The binder covers a patch of a small, cysteine-rich bacterial protein where exposed strands meet nearby helices and loops. The patch offers open backbone, aromatic rings and scattered charges.

The target sequence: MGYETWVQEHATAHKKIIDKLLQQGYDKEQIIDYFDFENMKEKESDFCPLYAKNKKCHDMEELNCYLCSCPNFRFNDKGIKKIDNKTQFSYCSIESKDGRQGIYGEKIHQDCSGCTVPHHRAYVQKHFDLDWAKIMQVCKV

The starting binder, a 73-residue minibinder: MDVLIYRFRDPYLSTLPFHLAVQIARQELGVSPREYNNPIIVELDGEIYVALIRRGARPYTVEEVRRLVREAR

Predicted starting complex, target first:
Amino acid sequence: MGYETWVQEHATAHKKIIDKLLQQGYDKEQIIDYFDFENMKEKESDFCPLYAKNKKCHDMEELNCYLCSCPNFRFNDKGIKKIDNKTQFSYCSIESKDGRQGIYGEKIHQDCSGCTVPHHRAYVQKHFDLDWAKIMQVCKV
Amino acid sequence: MDVLIYRFRDPYLSTLPFHLAVQIARQELGVSPREYNNPIIVELDGEIYVALIRRGARPYTVEEVRRLVREAR
Repeated sequence: MGYETWVQEHATAHKKIIDKLLQQGYDKEQIIDYFDFENMKEKESDFCPLYAKNKKCHDMEELNCYLCSCPNFRFNDKGIKKIDNKTQFSYCSIESKDGRQGIYGEKIHQDCSGCTVPHHRAYVQKHFDLDWAKIMQVCKV
Repeated sequence: MDVLIYRFRDPYLSTLPFHLAVQIARQELGVSPREYNNPIIVELDGEIYVALIRRGARPYTVEEVRRLVREAR
């Protein structure tokens, strides 16, 4: 369950969609609309494993998938620091009040299930770049 | 119940990062973070289990969750 491999695969999938939309003449607002959950579930079923199950990853009426995994997420698959008898592998850079600690064996992870920050359309508009991987470069610490 | 347990049966599960594994488990169990949080993932006999702890319940250890998984199988 490593983050790095997923990030690399997700960046490839994200770029493929962007390249297609640009070729079709989509502008920024149209690209953001394309990444709404209901549209992505229908047109890009391989982008997220929850799409096949018809499940949103967060409890939101309108959920945008453009910034999936969140630009505030921080991770290192080799471990960040030791905390008691466990090792921290991820955390939230803004310490979102809706974040929680998760545990996988001897590893501490950031659980963002209760946080909706990156999934709001206005957030996506404000933090938009065509290159998702560039946005997420700061996430690997 | 203090602890809900979801077992992954999807062959893709071994490649999922922590955050997606938790999201899928939560949605399949039909609970919100307001009801159950602080996920604990254990691997037992090559299978991945996600335990979600009822809000307000005592903390659980990985060892306790592993025992609960064994008892439920």

The binder's second strand pairs with the backbone at target Ile103 and Gly105. Its second helix stretches from target Tyr104 past Trp6 to Pro49 and Lys53. All the structures and binding effects here are computational predictions, not measurements. Each design makes substitutions in the reference, the best binder so far, which is initially the starting sequence.

The predicted verdict on F18Y with R55I is sharply reduced binding. The model cannot place this design reliably. Binder Phe18 normally nestles among target Tyr3, Gly102, Tyr104 and His109, where an added hydroxyl may not fit. Removing Arg55 from near target Arg100 should ease repulsion, but no benefit shows.

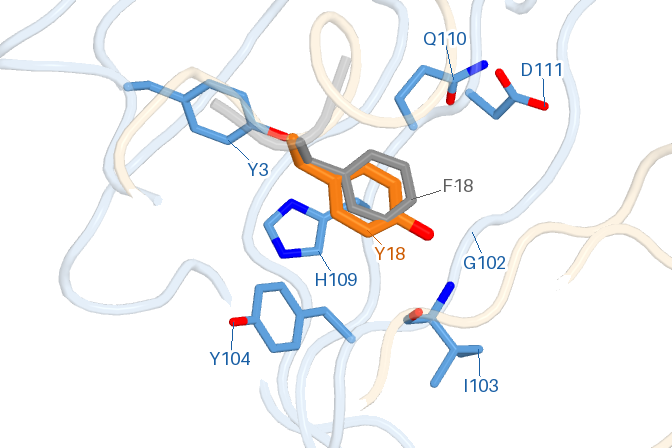
F18Y is overlaid on the earlier pose near target Tyr3, Tyr104 and His109, with the old side chain gray, the new orange and the target blue. Only one of the repeated predictions is pictured each time, with dashes for its possible hydrogen bonds; a bond that most other predictions lack is treated as absent in the text.

For the F8I, T15K, H19S and P33K design, we'd expect weaker binding than the reference's. Binder Ser19 trades histidine's contact with target Trp6 for backbone hydrogen bonds to target Gln110 and Cys112. Lys33 bonds to target Gly114 but loses proline's contact with target Ser113, while Ile8 and Lys15 only graze the target. The contacts point to no clear culprit.

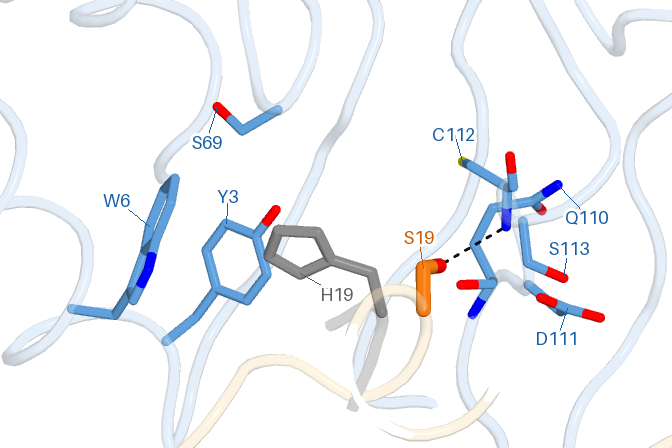
H19S is shown with target Trp6, Gln110, Cys112 and Ser113.

With P33D, N37V and I41L, the binder is predicted to hold the target less strongly. Leu41 keeps the backbone pairing with target Ile103 but loses that with Gly105, perhaps because leucine suits strands less well than isoleucine. Asp33 retains proline's contacts, and Val37 drops a faint one with target Arg100.

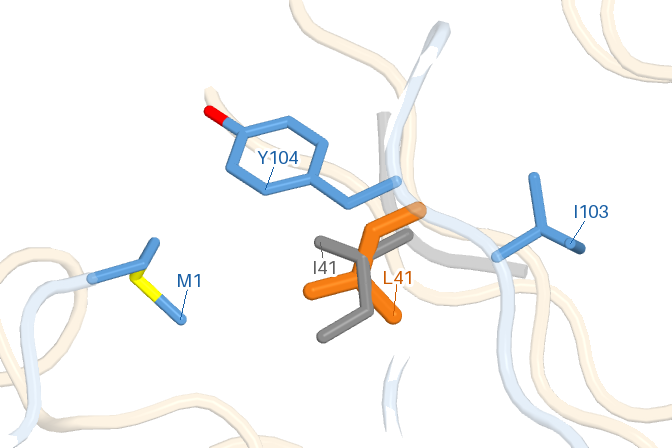
I41L is shown with target Ile103 and Tyr104.

The computed verdict on Y12R, L16V and I40M is much weaker binding. Binder position 12 stays clear of the target, and positions 16 and 40 still only brush it. Elsewhere, binder Ile24 loses target Pro49 and Phe18 shifts from target Tyr3 to Ile103, modest changes that hardly explain the drop.

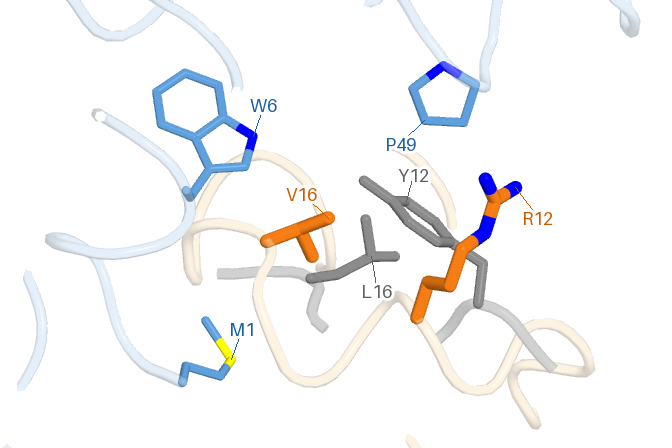
L16V and Y12R are shown with target Met1, Trp6 and Pro49.

We'd expect V22K, R26N, P39L and E43Q to leave binding far below the reference's. No dependable complex emerges. Binder Arg26 had formed a salt bridge with target Asp111, Pro39 had paired with target Ile103, and Glu43 had hydrogen-bonded to target Tyr104, so several supports are disturbed together.

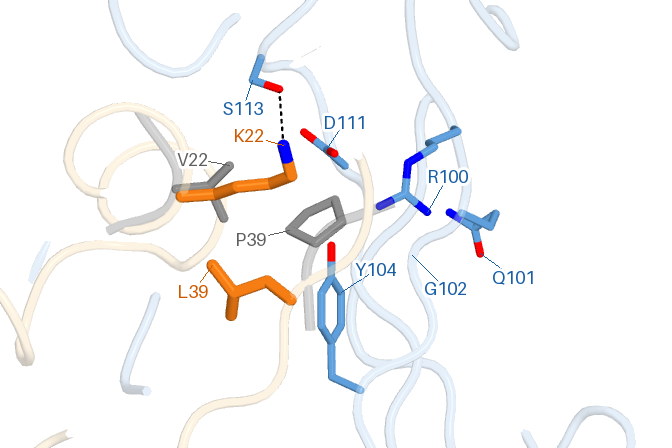
P39L and V22K are shown with target Gly102, Asp111 and Ser113.

Carrying L16F, P17D and R55V, the binder attaches far less strongly in the prediction. Its placement is uncertain. Binder Pro17 had rested on target Tyr3 and Trp6, and a charged aspartate is probably a poor partner for those aromatic rings.

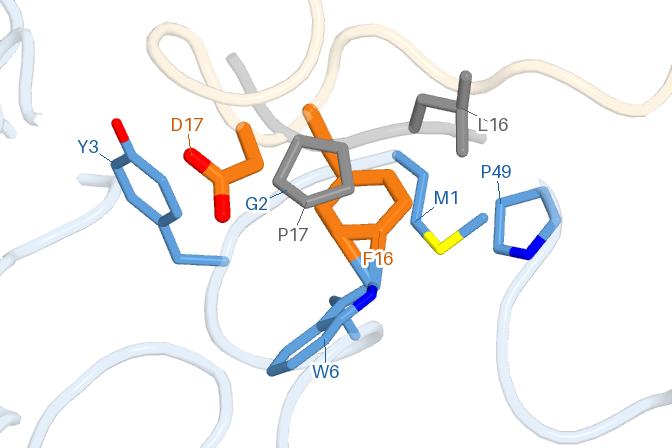
L16F and P17D are shown with target Tyr3, Trp6 and Pro49.

For H19Q, E28P and P39A, the modelled verdict is a large loss of binding. The model settles on no arrangement. Proline at binder position 28 could distort the helix beside target Lys53, while the other substitutions remove rings that lay against target Trp6, Gly102 and Asp111.

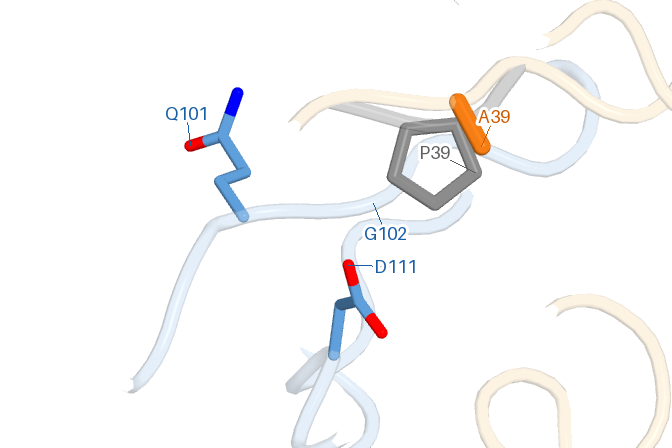
P39A is overlaid on the earlier pose by target Gly102 and Asp111.

The A21G, R34Y and E43Q design should, by prediction, bind much more weakly than the reference. Its docking is unresolved. Glycine may loosen the helix where binder Ala21 met target Met1, and neutral glutamine may accept a weaker hydrogen bond from target Tyr104. Binder Arg34 had only skimmed target Asp59.

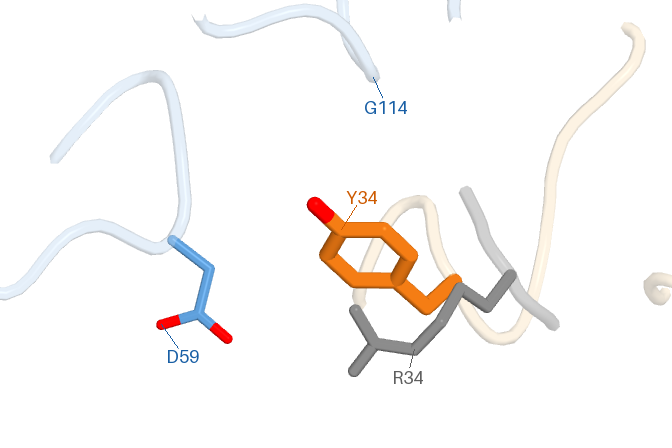
R34Y is shown with target Asp59 and Gly114.

With F18P, A21K, I24V and R26L, modelled binding to the target falls steeply. No trustworthy structure results. The binder's second helix loses its aromatic ring, the charge facing target Asp111 and some bulk against target Pro49 and Leu50, any of which could matter.

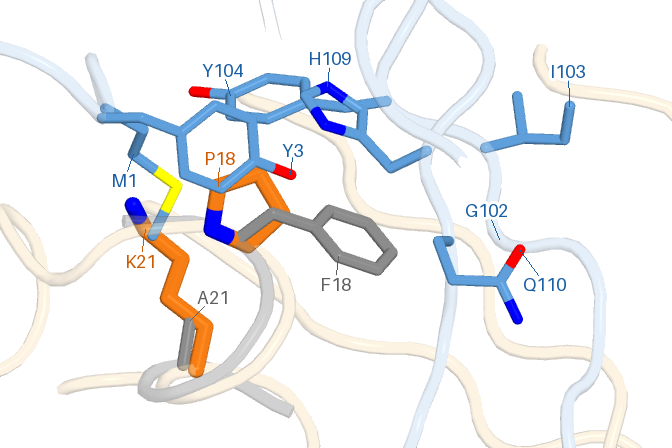
F18P and A21K are overlaid on the earlier pose near target Met1, Tyr3 and Tyr104.

The predicted verdict on D10E, L13Q, L16F and I40G is greatly reduced binding. The model cannot seat the binder, although these positions had touched the target lightly at most. Their contacts explain little, but glycine might destabilize the pairing strand, and replacing the leucines might disturb the fold.

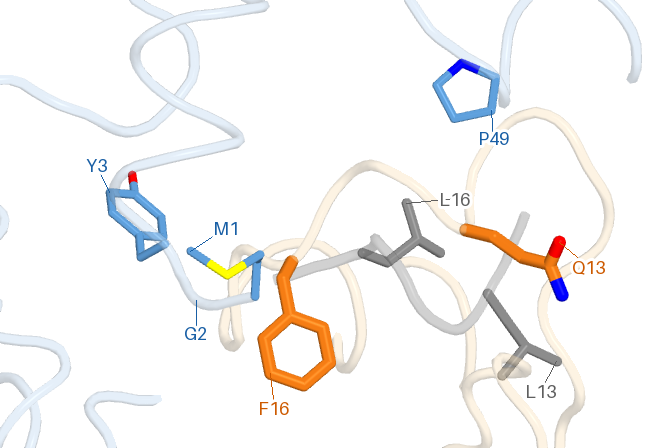
L16F and L13Q are shown with target Met1, Tyr3 and Pro49.

For S14F, L20E, Q23N and E28L, we'd expect binding far weaker than the reference's. Again the complex is uncertain. Binder Leu20 had lain against target Trp6 and Pro49, a greasy spot where glutamate is likely costly. Binder Gln23, beside target Cys57, is shortened, and the charge facing target Lys53 disappears.

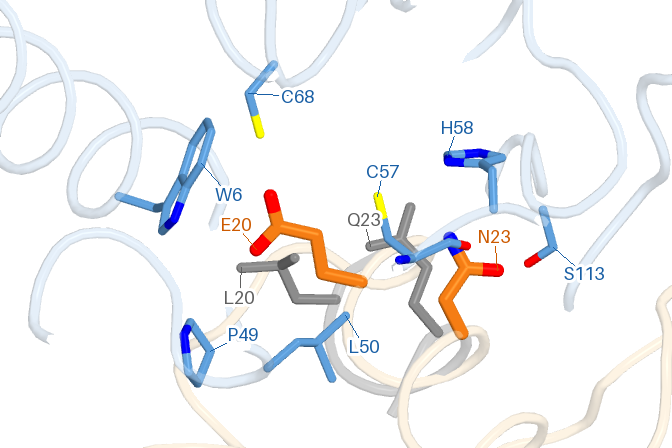
Q23N and L20E are overlaid on the earlier pose near target Trp6, Pro49 and Cys57.

With H19S and E71R, the binder is predicted to grip the target more strongly. This design becomes the reference. Small, polar Ser19 leaves target Trp6, hydrogen-bonds to the backbone of target Gln110 and Cys112, and tucks against Ser113. Binder Val22 now meets target Ser113 too, while Arg71 makes no lasting contact. Ser19 is the likelier contributor, but it is never tested alone, and it also appeared in an earlier design that fared worse.

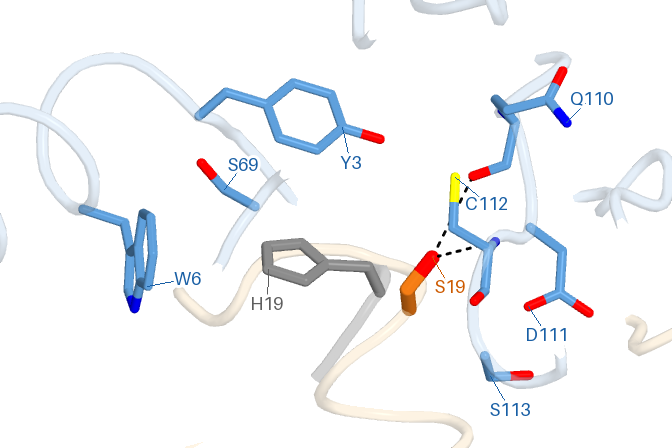
H19S is shown with target Trp6, Gln110, Cys112 and Ser113.

The computed verdict on F18L, V22Y, E28D and E43L is severely reduced binding. No reliable fit is found. In the new reference, binder Phe18 touches target Gly102, Ile103, Tyr104, His109 and Asp111, a pocket that leucine may underfill. Asp28 may fall short of the salt bridge to target Lys53, and Leu43's side chain cannot hydrogen-bond to target Tyr104.

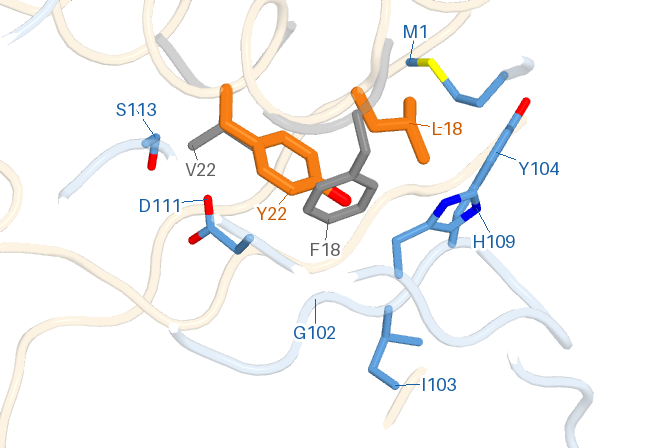
F18L and V22Y are overlaid on the earlier pose near target Tyr104, His109 and Ser113.

We'd expect the L16G, P17F, L20Q and E43G design to bind far more weakly than the reference. Phe17 keeps target Tyr3 and Trp6 and adds Ser69. However, Gln20 loses target Leu50, Gly43 loses the hydrogen bond to target Tyr104, and binder Val62 leaves target Gly105. Those losses plausibly outweigh the gain.

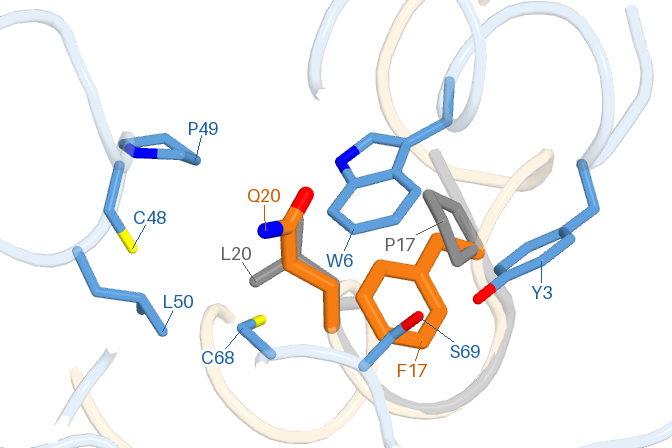
P17F and L20Q are shown with target Tyr3, Trp6, Pro49 and Leu50.

With L16V, F18L, I40V and I41V, predicted binding to the target is much poorer. The binder's position is left in doubt. Each substitution stays hydrophobic but shrinks, which may leave gaps around target Ile103 and Tyr104, where binder Phe18, Ile40 and Ile41 had fitted.

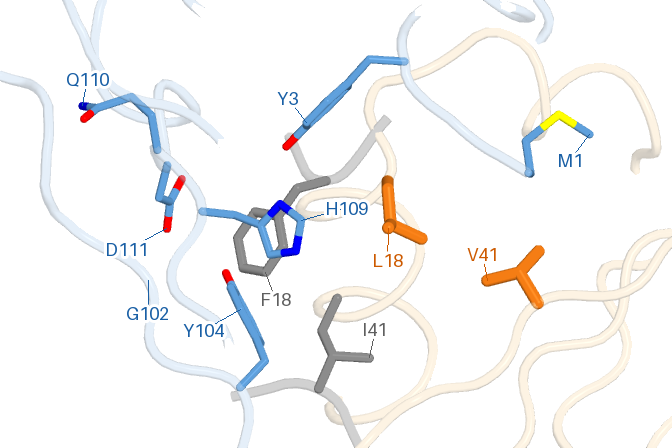
F18L and I41V are shown with target Gly102, Tyr104 and His109.

For F18I, I24Y, V42F and I48F, the modelled verdict is a steep loss of binding. No convincing complex forms. Branched isoleucine may fit binder Phe18's pocket poorly, and the new aromatic rings could crowd target Leu50, target Tyr104 or the binder's own core.

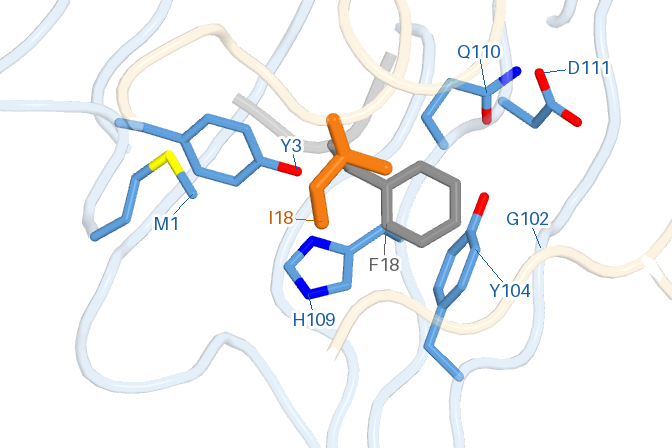
F18I is shown with target Gly102, Tyr104 and His109.

For E28D, N38D, P39G and I48L, we'd expect binding well below the reference's. The model offers no firm placement. Flexible glycine replaces binder Pro39, which paired with target Ile103 and leaned on Asp111, so the strand may fray. The acid facing target Lys53 is also shortened again.

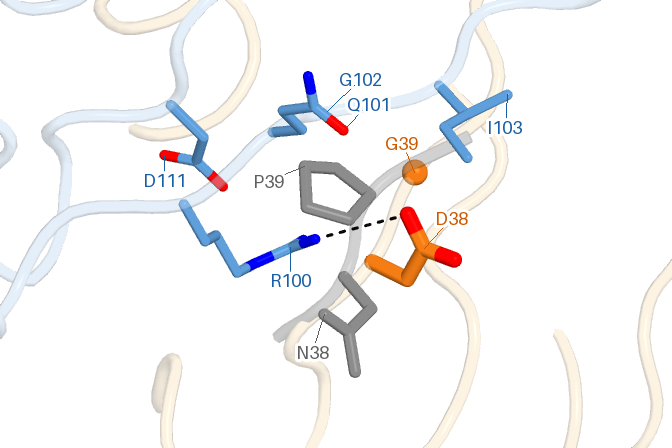
P39G and N38D are shown with target Arg100, Ile103 and Asp111.

With Y12E, T15R, Q23I and D45G, the binder is computed to bind more strongly. This design becomes the reference. Ile23 gives up glutamine's hydrogen bond to target His58 and its contact with Leu50, settling against target Cys57 and Ser113, where a nonpolar side chain may fit well. Binder Ser19 loses its bond to target Gln110. The other substitutions make little or no contact, so the gain has no certain source.

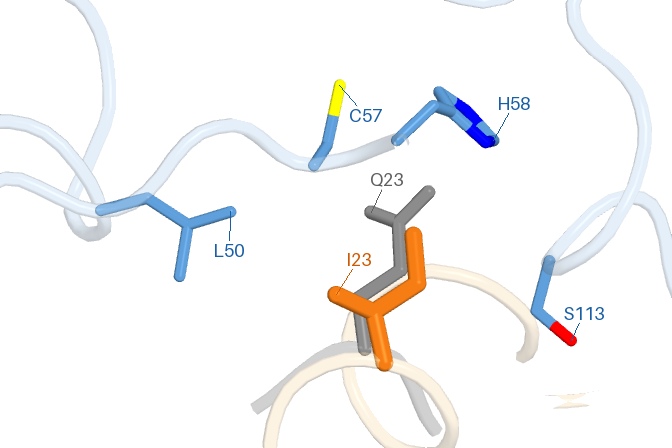
Q23I is shown with target Leu50, Cys57, His58 and Ser113.

The predicted verdict on A21L, N37P and I48V is improved binding. These substitutions are carried forward too. Pro37 presses on target Arg100, which asparagine only brushed, and may stiffen the loop before the pairing strand. Leu21 and Val48 lightly touch target Tyr104. Binder Arg66 gains a salt bridge with target Glu106, though binder Leu20 leaves target Pro49 and Leu50. No single substitution can be credited.

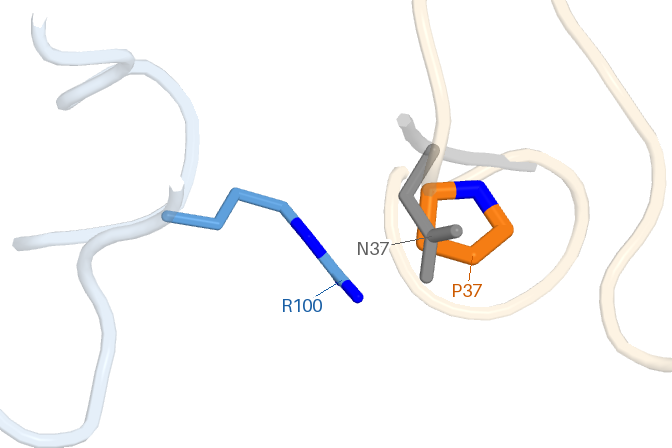
N37P is shown with target Arg100.

This last design is the best overall, with a confidently modelled interface and far stronger predicted binding than the start. It carries Y12E, T15R, H19S, A21L, Q23I, N37P, D45G, I48V and E71R.

The final sequence: MDVLIYRFRDPELSRLPFSLLVIIARQELGVSPREYPNPIIVELGGEVYVALIRRGARPYTVEEVRRLVRRAR

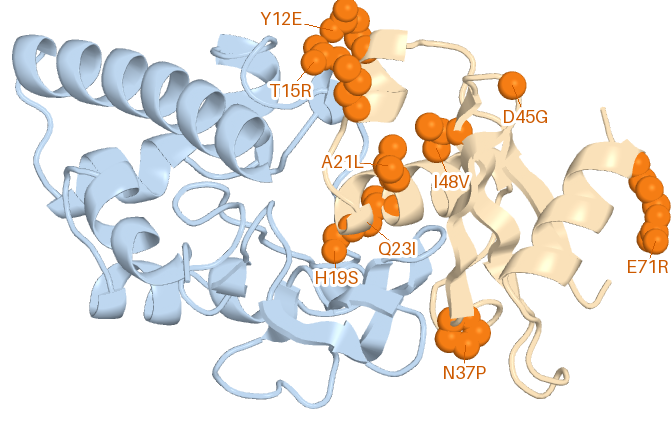
The final complex shows the target in pale blue, the binder in pale orange and the changed side chains as orange spheres.

The predictions favor a binder that pairs a strand with target Ile103 and Gly105, using isoleucines at positions 40 and 41, and sets Phe18 against target Tyr104 and His109. They favor nonpolar side chains at binder positions 13, 16, 17 and 24, covering target Pro49, Tyr3, Trp6 and Leu50. Around target Cys57, Cys112 and Ser113, they favor a small hydrogen-bonding serine at 19, flanked by Val22, Ile23 and Arg26. The binder's edges are secured by Glu28 with target Lys53, Glu43 with target Tyr104, Arg66 with target Glu106, and Pro37 with target Arg100.

Every design that replaces binder Leu16, Phe18, Glu28, Pro39 or Glu43, or makes Leu20 polar, has much weaker predicted binding. Because substitutions always come in groups, these are warnings rather than proof about any one position. Still, the predictions favor keeping those residues, and avoiding charges against the target's nonpolar patches or glycines in the pairing strand.